The starting design is a nanobody of 119 residues, modelled with its CDR3 lying along an exposed strand of its target, a copper ion binding protein from Actinomycetes.

The target sequence: MMKNTPRTFVGTATFRVNNMSCGHCERALVQEISQVDGVDQVIVDLPNGTVTVVAARPVDRADIAAAVEEAGYALLP

The starting nanobody: EVQLLESGGGLVQPGGSLRLSCAASGRDLSGDDMAWFRQAPGKERELVSEILGSGGTTYADSVKGRFTISRDNSKNTLYLQMNSLKPEDTAVYYCNAFYASPTRVAAYWGQGTLVTVSS

Predicted complex (target, then binder):
Amino acid sequence: MMKNTPRTFVGTATFRVNNMSCGHCERALVQEISQVDGVDQVIVDLPNGTVTVVAARPVDRADIAAAVEEAGYALLP
Amino acid sequence: EVQLLESGGGLVQPGGSLRLSCAASGRDLSGDDMAWFRQAPGKERELVSEILGSGGTTYADSVKGRFTISRDNSKNTLYLQMNSLKPEDTAVYYCNAFYASPTRVAAYWGQGTLVTVSS
Repeated sequence: MMKNTPRTFVGTATFRVNNMSCGHCERALVQEISQVDGVDQVIVDLPNGTVTVVAARPVDRADIAAAVEEAGYALLP
Repeated sequence: EVQLLESGGGLVQPGGSLRLSCAASGRDLSGDDMAWFRQAPGKERELVSEILGSGGTTYADSVKGRFTISRDNSKNTLYLQMNSLKPEDTAVYYCNAFYASPTRVAAYWGQGTLVTVSS
């Protein structure tokens, strides 16, 4: 089980994502995450395979996971 | 660090005009792709218009011929001129900036400005 990770977050959270390849390929990922209510910024670090999300209001981590899946990617544990 | 602040929304009659502004701060965004999105109640946020860092523009079919996107890089500001407004244009309008490089992709959003088109 995941230890002590709240379901929702405000402020900054970083997620690991599989199969990141290039900046232009990741536009759909950024667009899908941006549609989650409460998200102000989405920052992808391609060498490290991470997405940092900045939330102005509470955001459900499950909604981030769904957005990542809609874009054709998957969160890593 | 990057902040986007929209203004210019309000209540307007059908057929009227509004000009939206998005003041950017934190860095020079002249190289970023910038865009206006809108979201009506109960609907997903949709792209209205985009202006690329290289200068190219695109428009959603529903706004072509009525809306004009522009930017003033000396003021770090994005504009949307909205003419011939219709009730279906009612939405919160959001400013967006998009940055991409071989190592980093980022999207930034403003808080939005409400446009209401109603008699």

Every structure and binding effect described here is computed, and none has been measured. Residues are numbered sequentially along each chain, without an antibody numbering scheme.

The binder's Thr103, Val105, Ala107 and Trp109 form backbone hydrogen bonds with the target's Leu46, Val44, Val42 and Asp40, respectively, much as neighbouring strands do in a sheet. Between them, binder Arg104 and Ala106 rest against target Ile43, and binder Tyr108 against target Gln41. A target helix supplies the other main surface. Its Val30 meets the binder's Phe98 and Val105, while its Arg27 forms salt bridges with Asp33 in CDR1 and Glu50 in CDR2. Each mutant is made from, and compared with, the best design so far, called the parent sequence.

The CDR3 mutation A106R is predicted to diminish binding sharply. Alanine sets a single methyl group against target Ile43, and with arginine in its place the nanobody has no reliable modelled position on the target. A long, charged side chain may be hard to fit where the two backbones run so close.

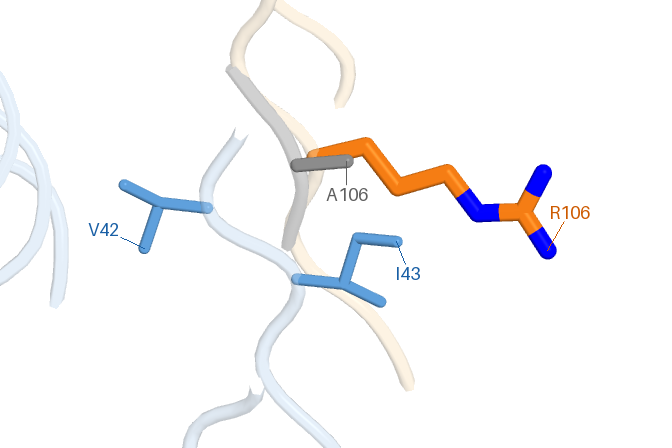
A106R beside target Val42 and Ile43, with the old side chain in gray, the new one in orange and target residues in blue. Here and below, any dashes link polar atoms that lie close in one sampled model; the description keeps to bonds found in a majority of the models.

Combining D33R, R104K and A106V greatly diminishes predicted binding, and no convincing complex emerges. D33R turns an acidic partner of target Arg27 into a like charge, while the other two mutations alter residues that touch target Ile43. Repulsion is a plausible contributor, but this mutant cannot separate the three effects.

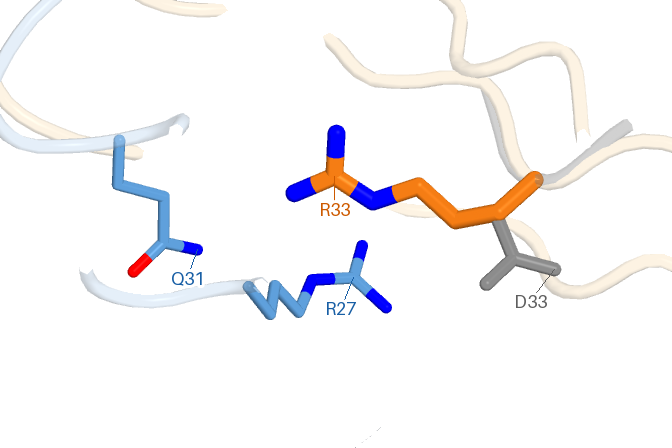
D33R near target Arg27 and Gln31, with the mutant laid onto the earlier design's pose.

A mutant carrying E50Q, A107F and Y108R is expected to bind far more weakly, and its placement is uncertain. It neutralizes the other partner of target Arg27, adds a bulky ring where the binder's backbone pairs with target Val42, and removes the aromatic ring lying against target Gln41. Any of these could be costly.

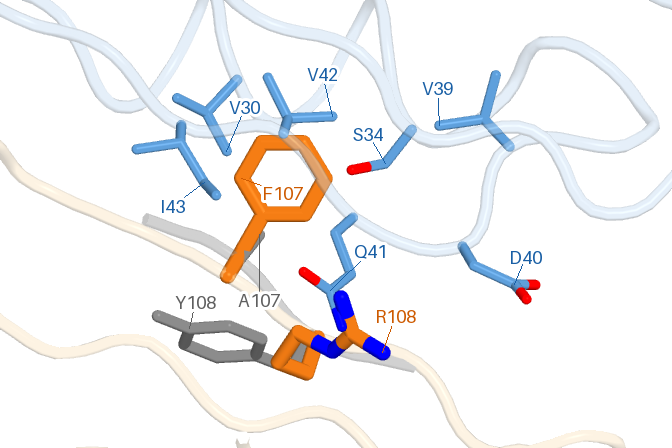
A107F and Y108R laid onto the earlier design's pose, near target Val30, Ser34 and the stretch from Val39 to Ile43.

With A106Q, predicted binding falls steeply. The alanine contact with target Ile43 gives way to a complex that cannot be modelled with confidence. Since glutamine is neutral, charge alone cannot account for the trouble at this position, and size looks the likelier cause. The starting design remains the parent sequence.

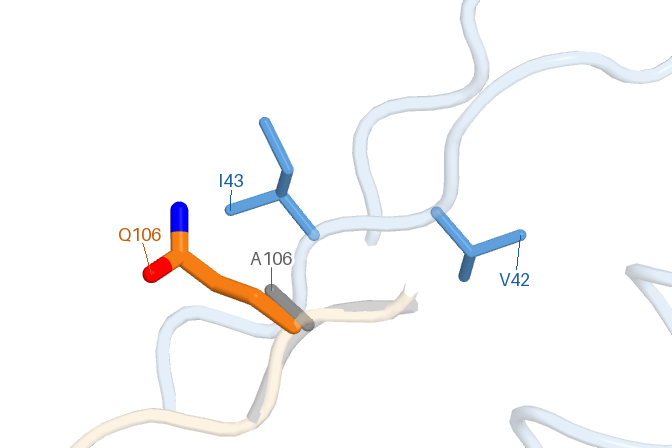
A106Q beside target Val42 and Ile43.

A100S, also in CDR3, is predicted to boost binding. The alanine only grazes target Gly23, and the more polar serine makes no consistent contact with the target. Binder Val105 also loses its packing against target Val44, though their backbone hydrogen bond remains. These contacts do not explain the gain, but Ser100 joins the parent sequence.

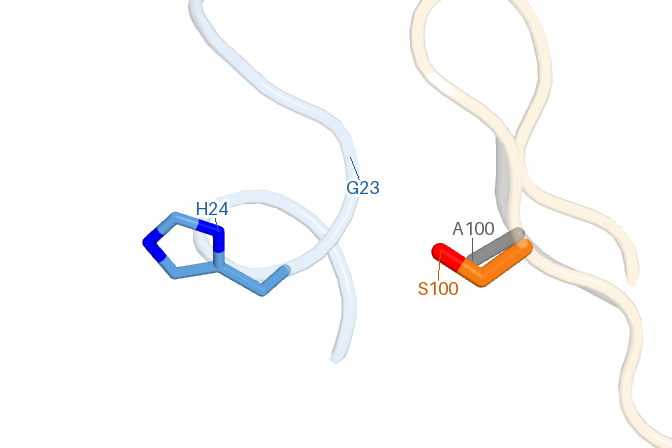
A100S near target Gly23 and His24.

Together, T103W, V105F and A106Y are predicted to diminish binding severely. In the parent sequence these binder residues touch target Pro47, Val30 and Ile43, respectively, and with all three made aromatic no dependable binding arrangement is found. The rings may crowd the paired backbones apart, although the blame cannot be assigned to any one of them.

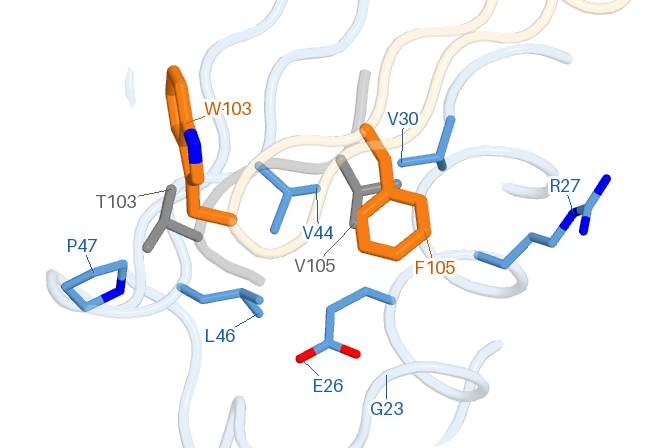
V105F and T103W among target residues including Glu26, Val30, Val44, Leu46 and Pro47.

V105E brings a large drop in predicted binding. The binder's valine lies against target Val30 while its backbone bonds to target Val44, and the glutamate mutant cannot be placed reliably. A likely reason is that a carboxylate would have to give up water to enter this hydrophobic spot, with the target's acidic Glu26 nearby.

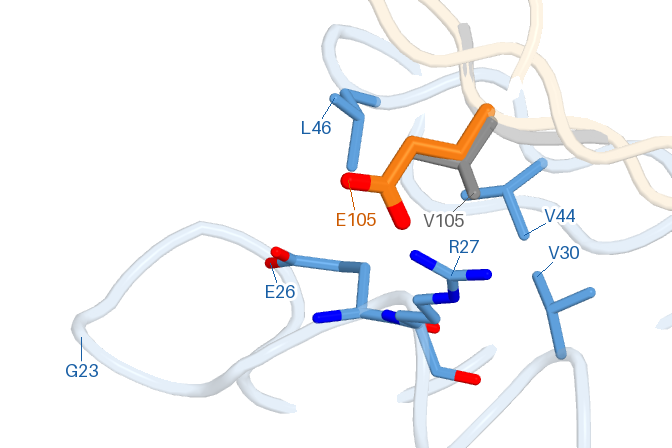
V105E surrounded by target Gly23, Glu26, Arg27, Val30, Val44 and Leu46.

The mutation A107M boosts predicted binding. Alanine contributes a backbone hydrogen bond to target Val42, and methionine keeps that bond while reaching Val30 and Gln31 on the target helix. Its flexible, nonpolar side chain appears to fill space that alanine leaves empty, so that one residue engages both strand and helix. Met107 is carried forward.

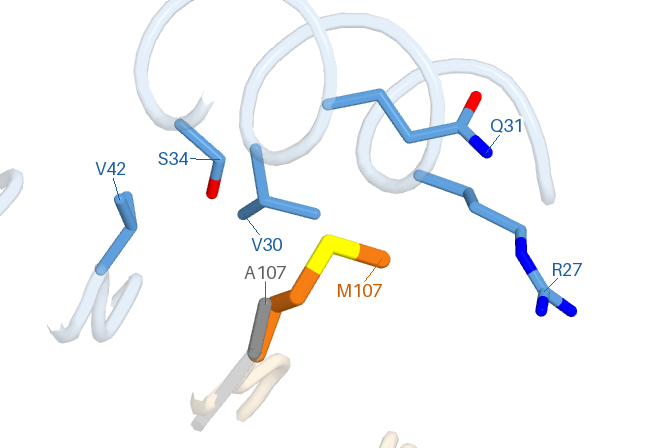
A107M with target Arg27, Val30, Gln31, Ser34 and Val42.

D32N, G56S and R104E, made together, are predicted to boost binding. Binder positions 32 in CDR1 and 56 in CDR2 have no lasting target contact before or after, and Glu104 leans on target Ile43 as the arginine did. Binder Trp109 shifts its hydrogen bond to the backbone of target Ser34 and loses its packing against that residue. The contacts offer no clear explanation, and no single mutation can take the credit. All three enter the parent sequence.

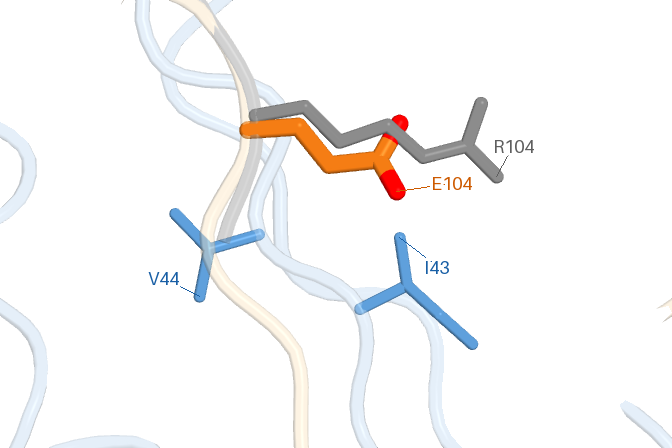
R104E beside target Ile43 and Val44.

For Y108H, the prediction is diminished binding. Histidine keeps the tyrosine's contact with target Gln41 and adds a hydrogen bond to it. At the binder's N-terminus, Glu1 gains a hydrogen bond to the same glutamine as Val2 loses one, and binder Val105 and Trp109 pick up contacts with target Leu46 and Ser34. Perhaps the broader tyrosine ring covers the site better, but the contacts do not settle it. A longer list of interactions need not mean a better design, and Tyr108 stays.

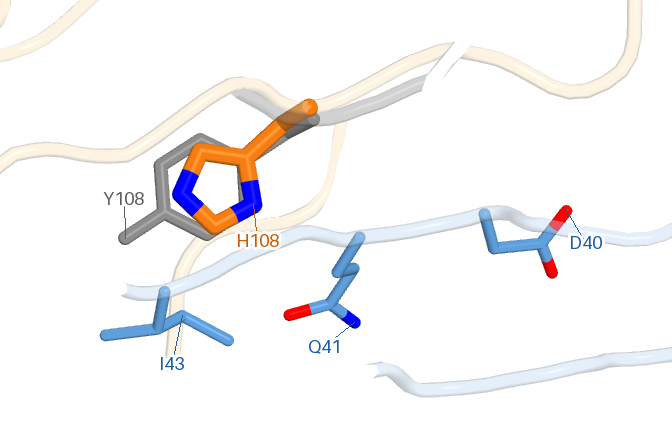
Y108H beside target Asp40, Gln41 and Ile43.

S54G leaves predicted binding essentially unchanged. Neither serine nor glycine at this CDR2 position holds a contact with the target, which fits the lack of effect. The parent sequence keeps its serine.

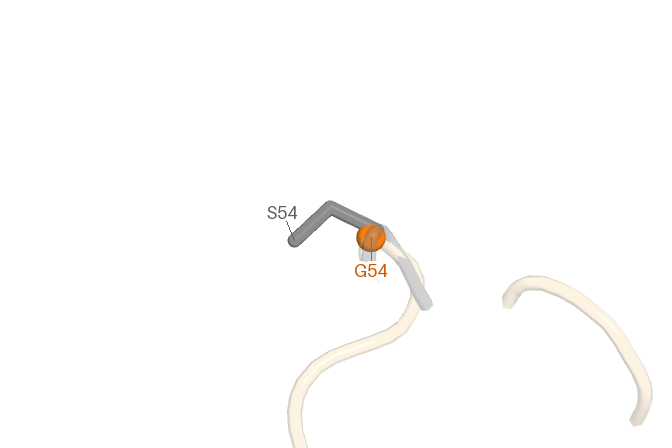
S54G, with no target residue close enough to be drawn.

The combination of P102D, T103I and E104Y is predicted to diminish binding. Binder position 102 still just brushes target Leu46, and Ile103 preserves the threonine's backbone bond to target Leu46 and its contact with Pro47. The visible difference is at binder position 104, where tyrosine lies against target Asp45 instead of Ile43. That shift might matter, as might the loss of proline's rigidity, but neither is isolated here. The mutant is set aside.

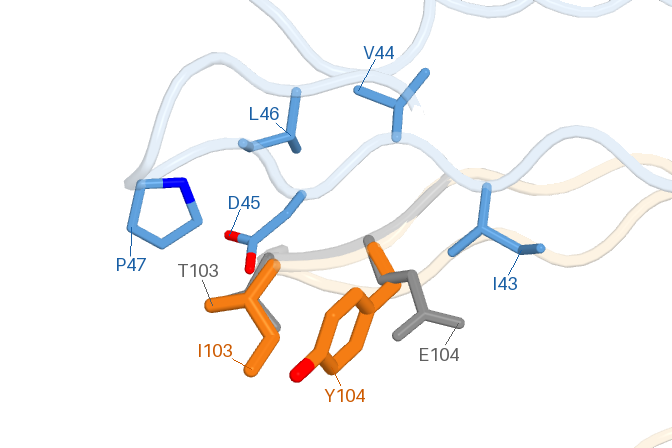
T103I and E104Y along the target stretch from Ile43 to Pro47.

On its own, A106V is computed to diminish binding drastically. Valine might seem a natural partner for target Ile43, which the alanine touches, yet the mutant yields no trustworthy complex. Charged, polar and hydrophobic replacements have now each fared badly as single mutations, suggesting that there is little room here for more than a methyl group.

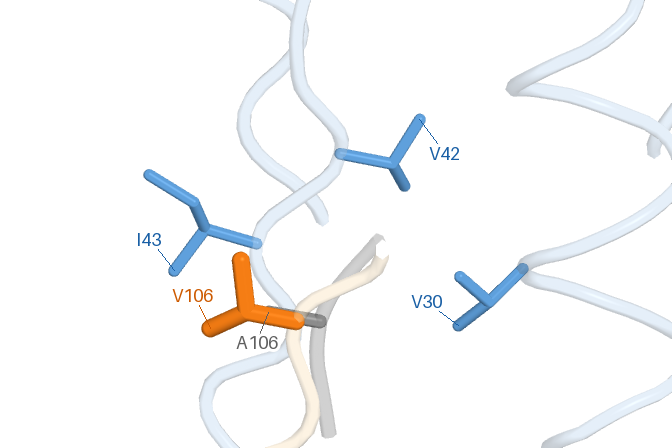
A106V with target Val30, Val42 and Ile43.

D33F causes a steep loss of predicted binding. It removes the CDR1 salt bridge to target Arg27, and the nanobody no longer settles into a well-defined position. An aromatic ring can stack against arginine, but here it seems a poor substitute for a negative charge, even with binder Glu50 still present.

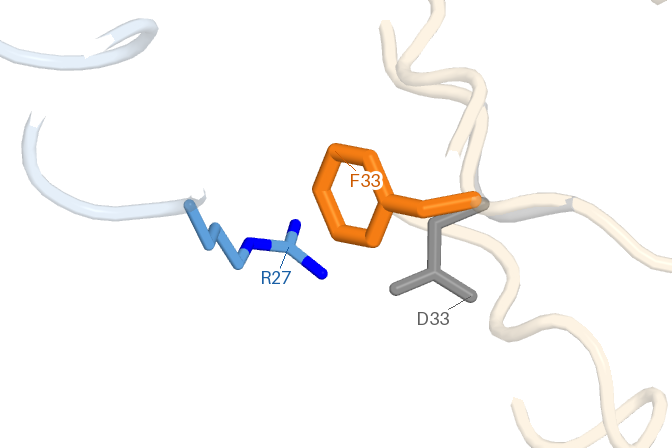
D33F near target Arg27, with the mutant laid onto the earlier design's pose.

With T103Y, binding is expected to stay about the same. Tyrosine retains both the backbone hydrogen bond to target Leu46 and the contact with target Pro47. This position seems to work mainly through its backbone, with room for a larger side chain but no evident reward for one. Thr103 remains in the parent sequence.

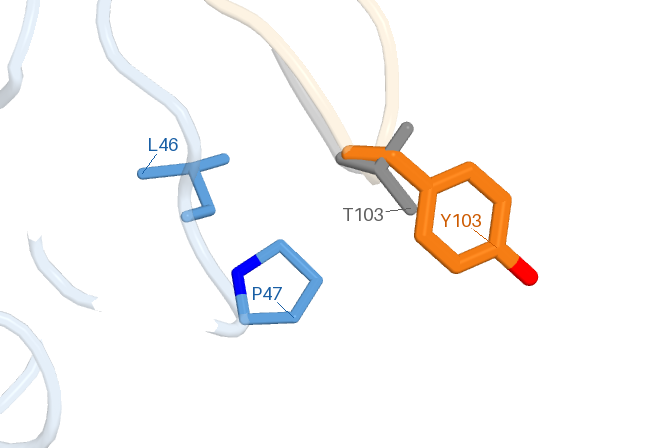
T103Y beside target Leu46 and Pro47.

M107W is predicted to diminish binding greatly. In the current parent sequence, methionine nestles against target Val30, Gln31 and Ser34 while bonding to the backbone of Val42, whereas the tryptophan mutant has no credible placement. The space that accepts a slender, flexible chain is probably too tight for a rigid double ring.

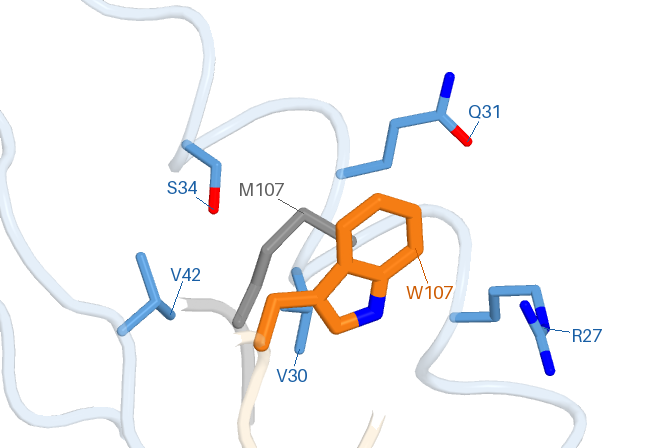
M107W with target Arg27, Val30, Gln31, Ser34 and Val42.

P102T makes little difference to predicted binding. Proline and threonine both make only glancing contact with target Leu46, and CDR3 apparently does not depend on the proline ring to hold its shape. The parent sequence is unchanged.

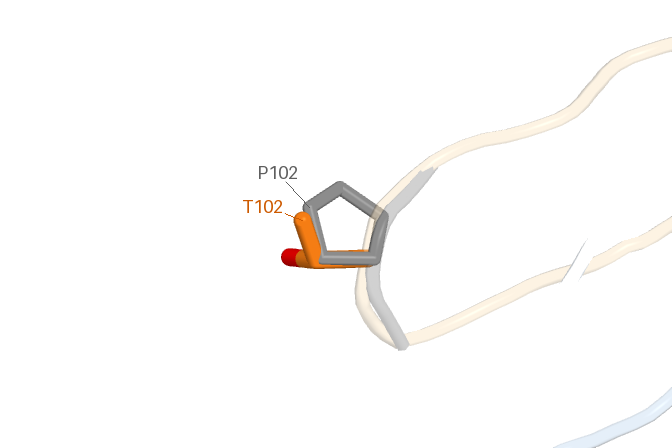
P102T, with no target residue near enough to be drawn.

The best design overall carries D32N, G56S, A100S, R104E and A107M. It is predicted to bind far better than the starting nanobody, and its interface is modelled with confidence.

Its sequence: EVQLLESGGGLVQPGGSLRLSCAASGRDLSGNDMAWFRQAPGKERELVSEILGSGSTTYADSVKGRFTISRDNSKNTLYLQMNSLKPEDTAVYYCNAFYSSPTEVAMYWGQGTLVTVSS

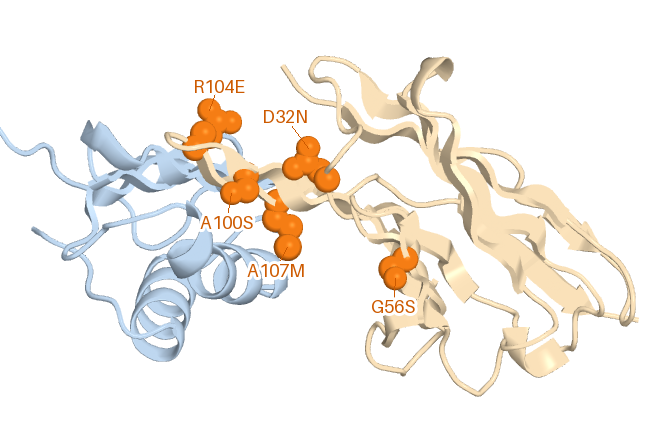
The whole final complex, with the target in pale blue, the binder in pale orange and the side chains that differ from the start as orange spheres.

Against this target, the predictions favor a binder that pairs its backbone with the stretch from target Asp40 to Leu46, using positions 103, 105, 107 and 109, and fits its side chains to the neighbouring helix. That means a compact hydrophobic residue such as valine at binder position 105, alanine at 106 against target Ile43, and a flexible nonpolar residue such as methionine at 107 to reach target Val30, Gln31 and Ser34. Tyrosine is preferred to histidine at binder position 108. Target Arg27 is best met with negative charge, supplied by binder Asp33 and Glu50, though only Asp33 is tested alone. Binder Phe98 and Trp109 add aromatic contacts whose importance is untested.

The predictions also favor keeping the binder's Ser100 and the group of Asn32, Ser56 and Glu104, for reasons the contacts leave open, and they tolerate glycine at 54, threonine at 102 and tyrosine at 103. They argue against enlarging Ala106, putting an acid at 105, forcing tryptophan into 107, or giving up the negative charge at 33.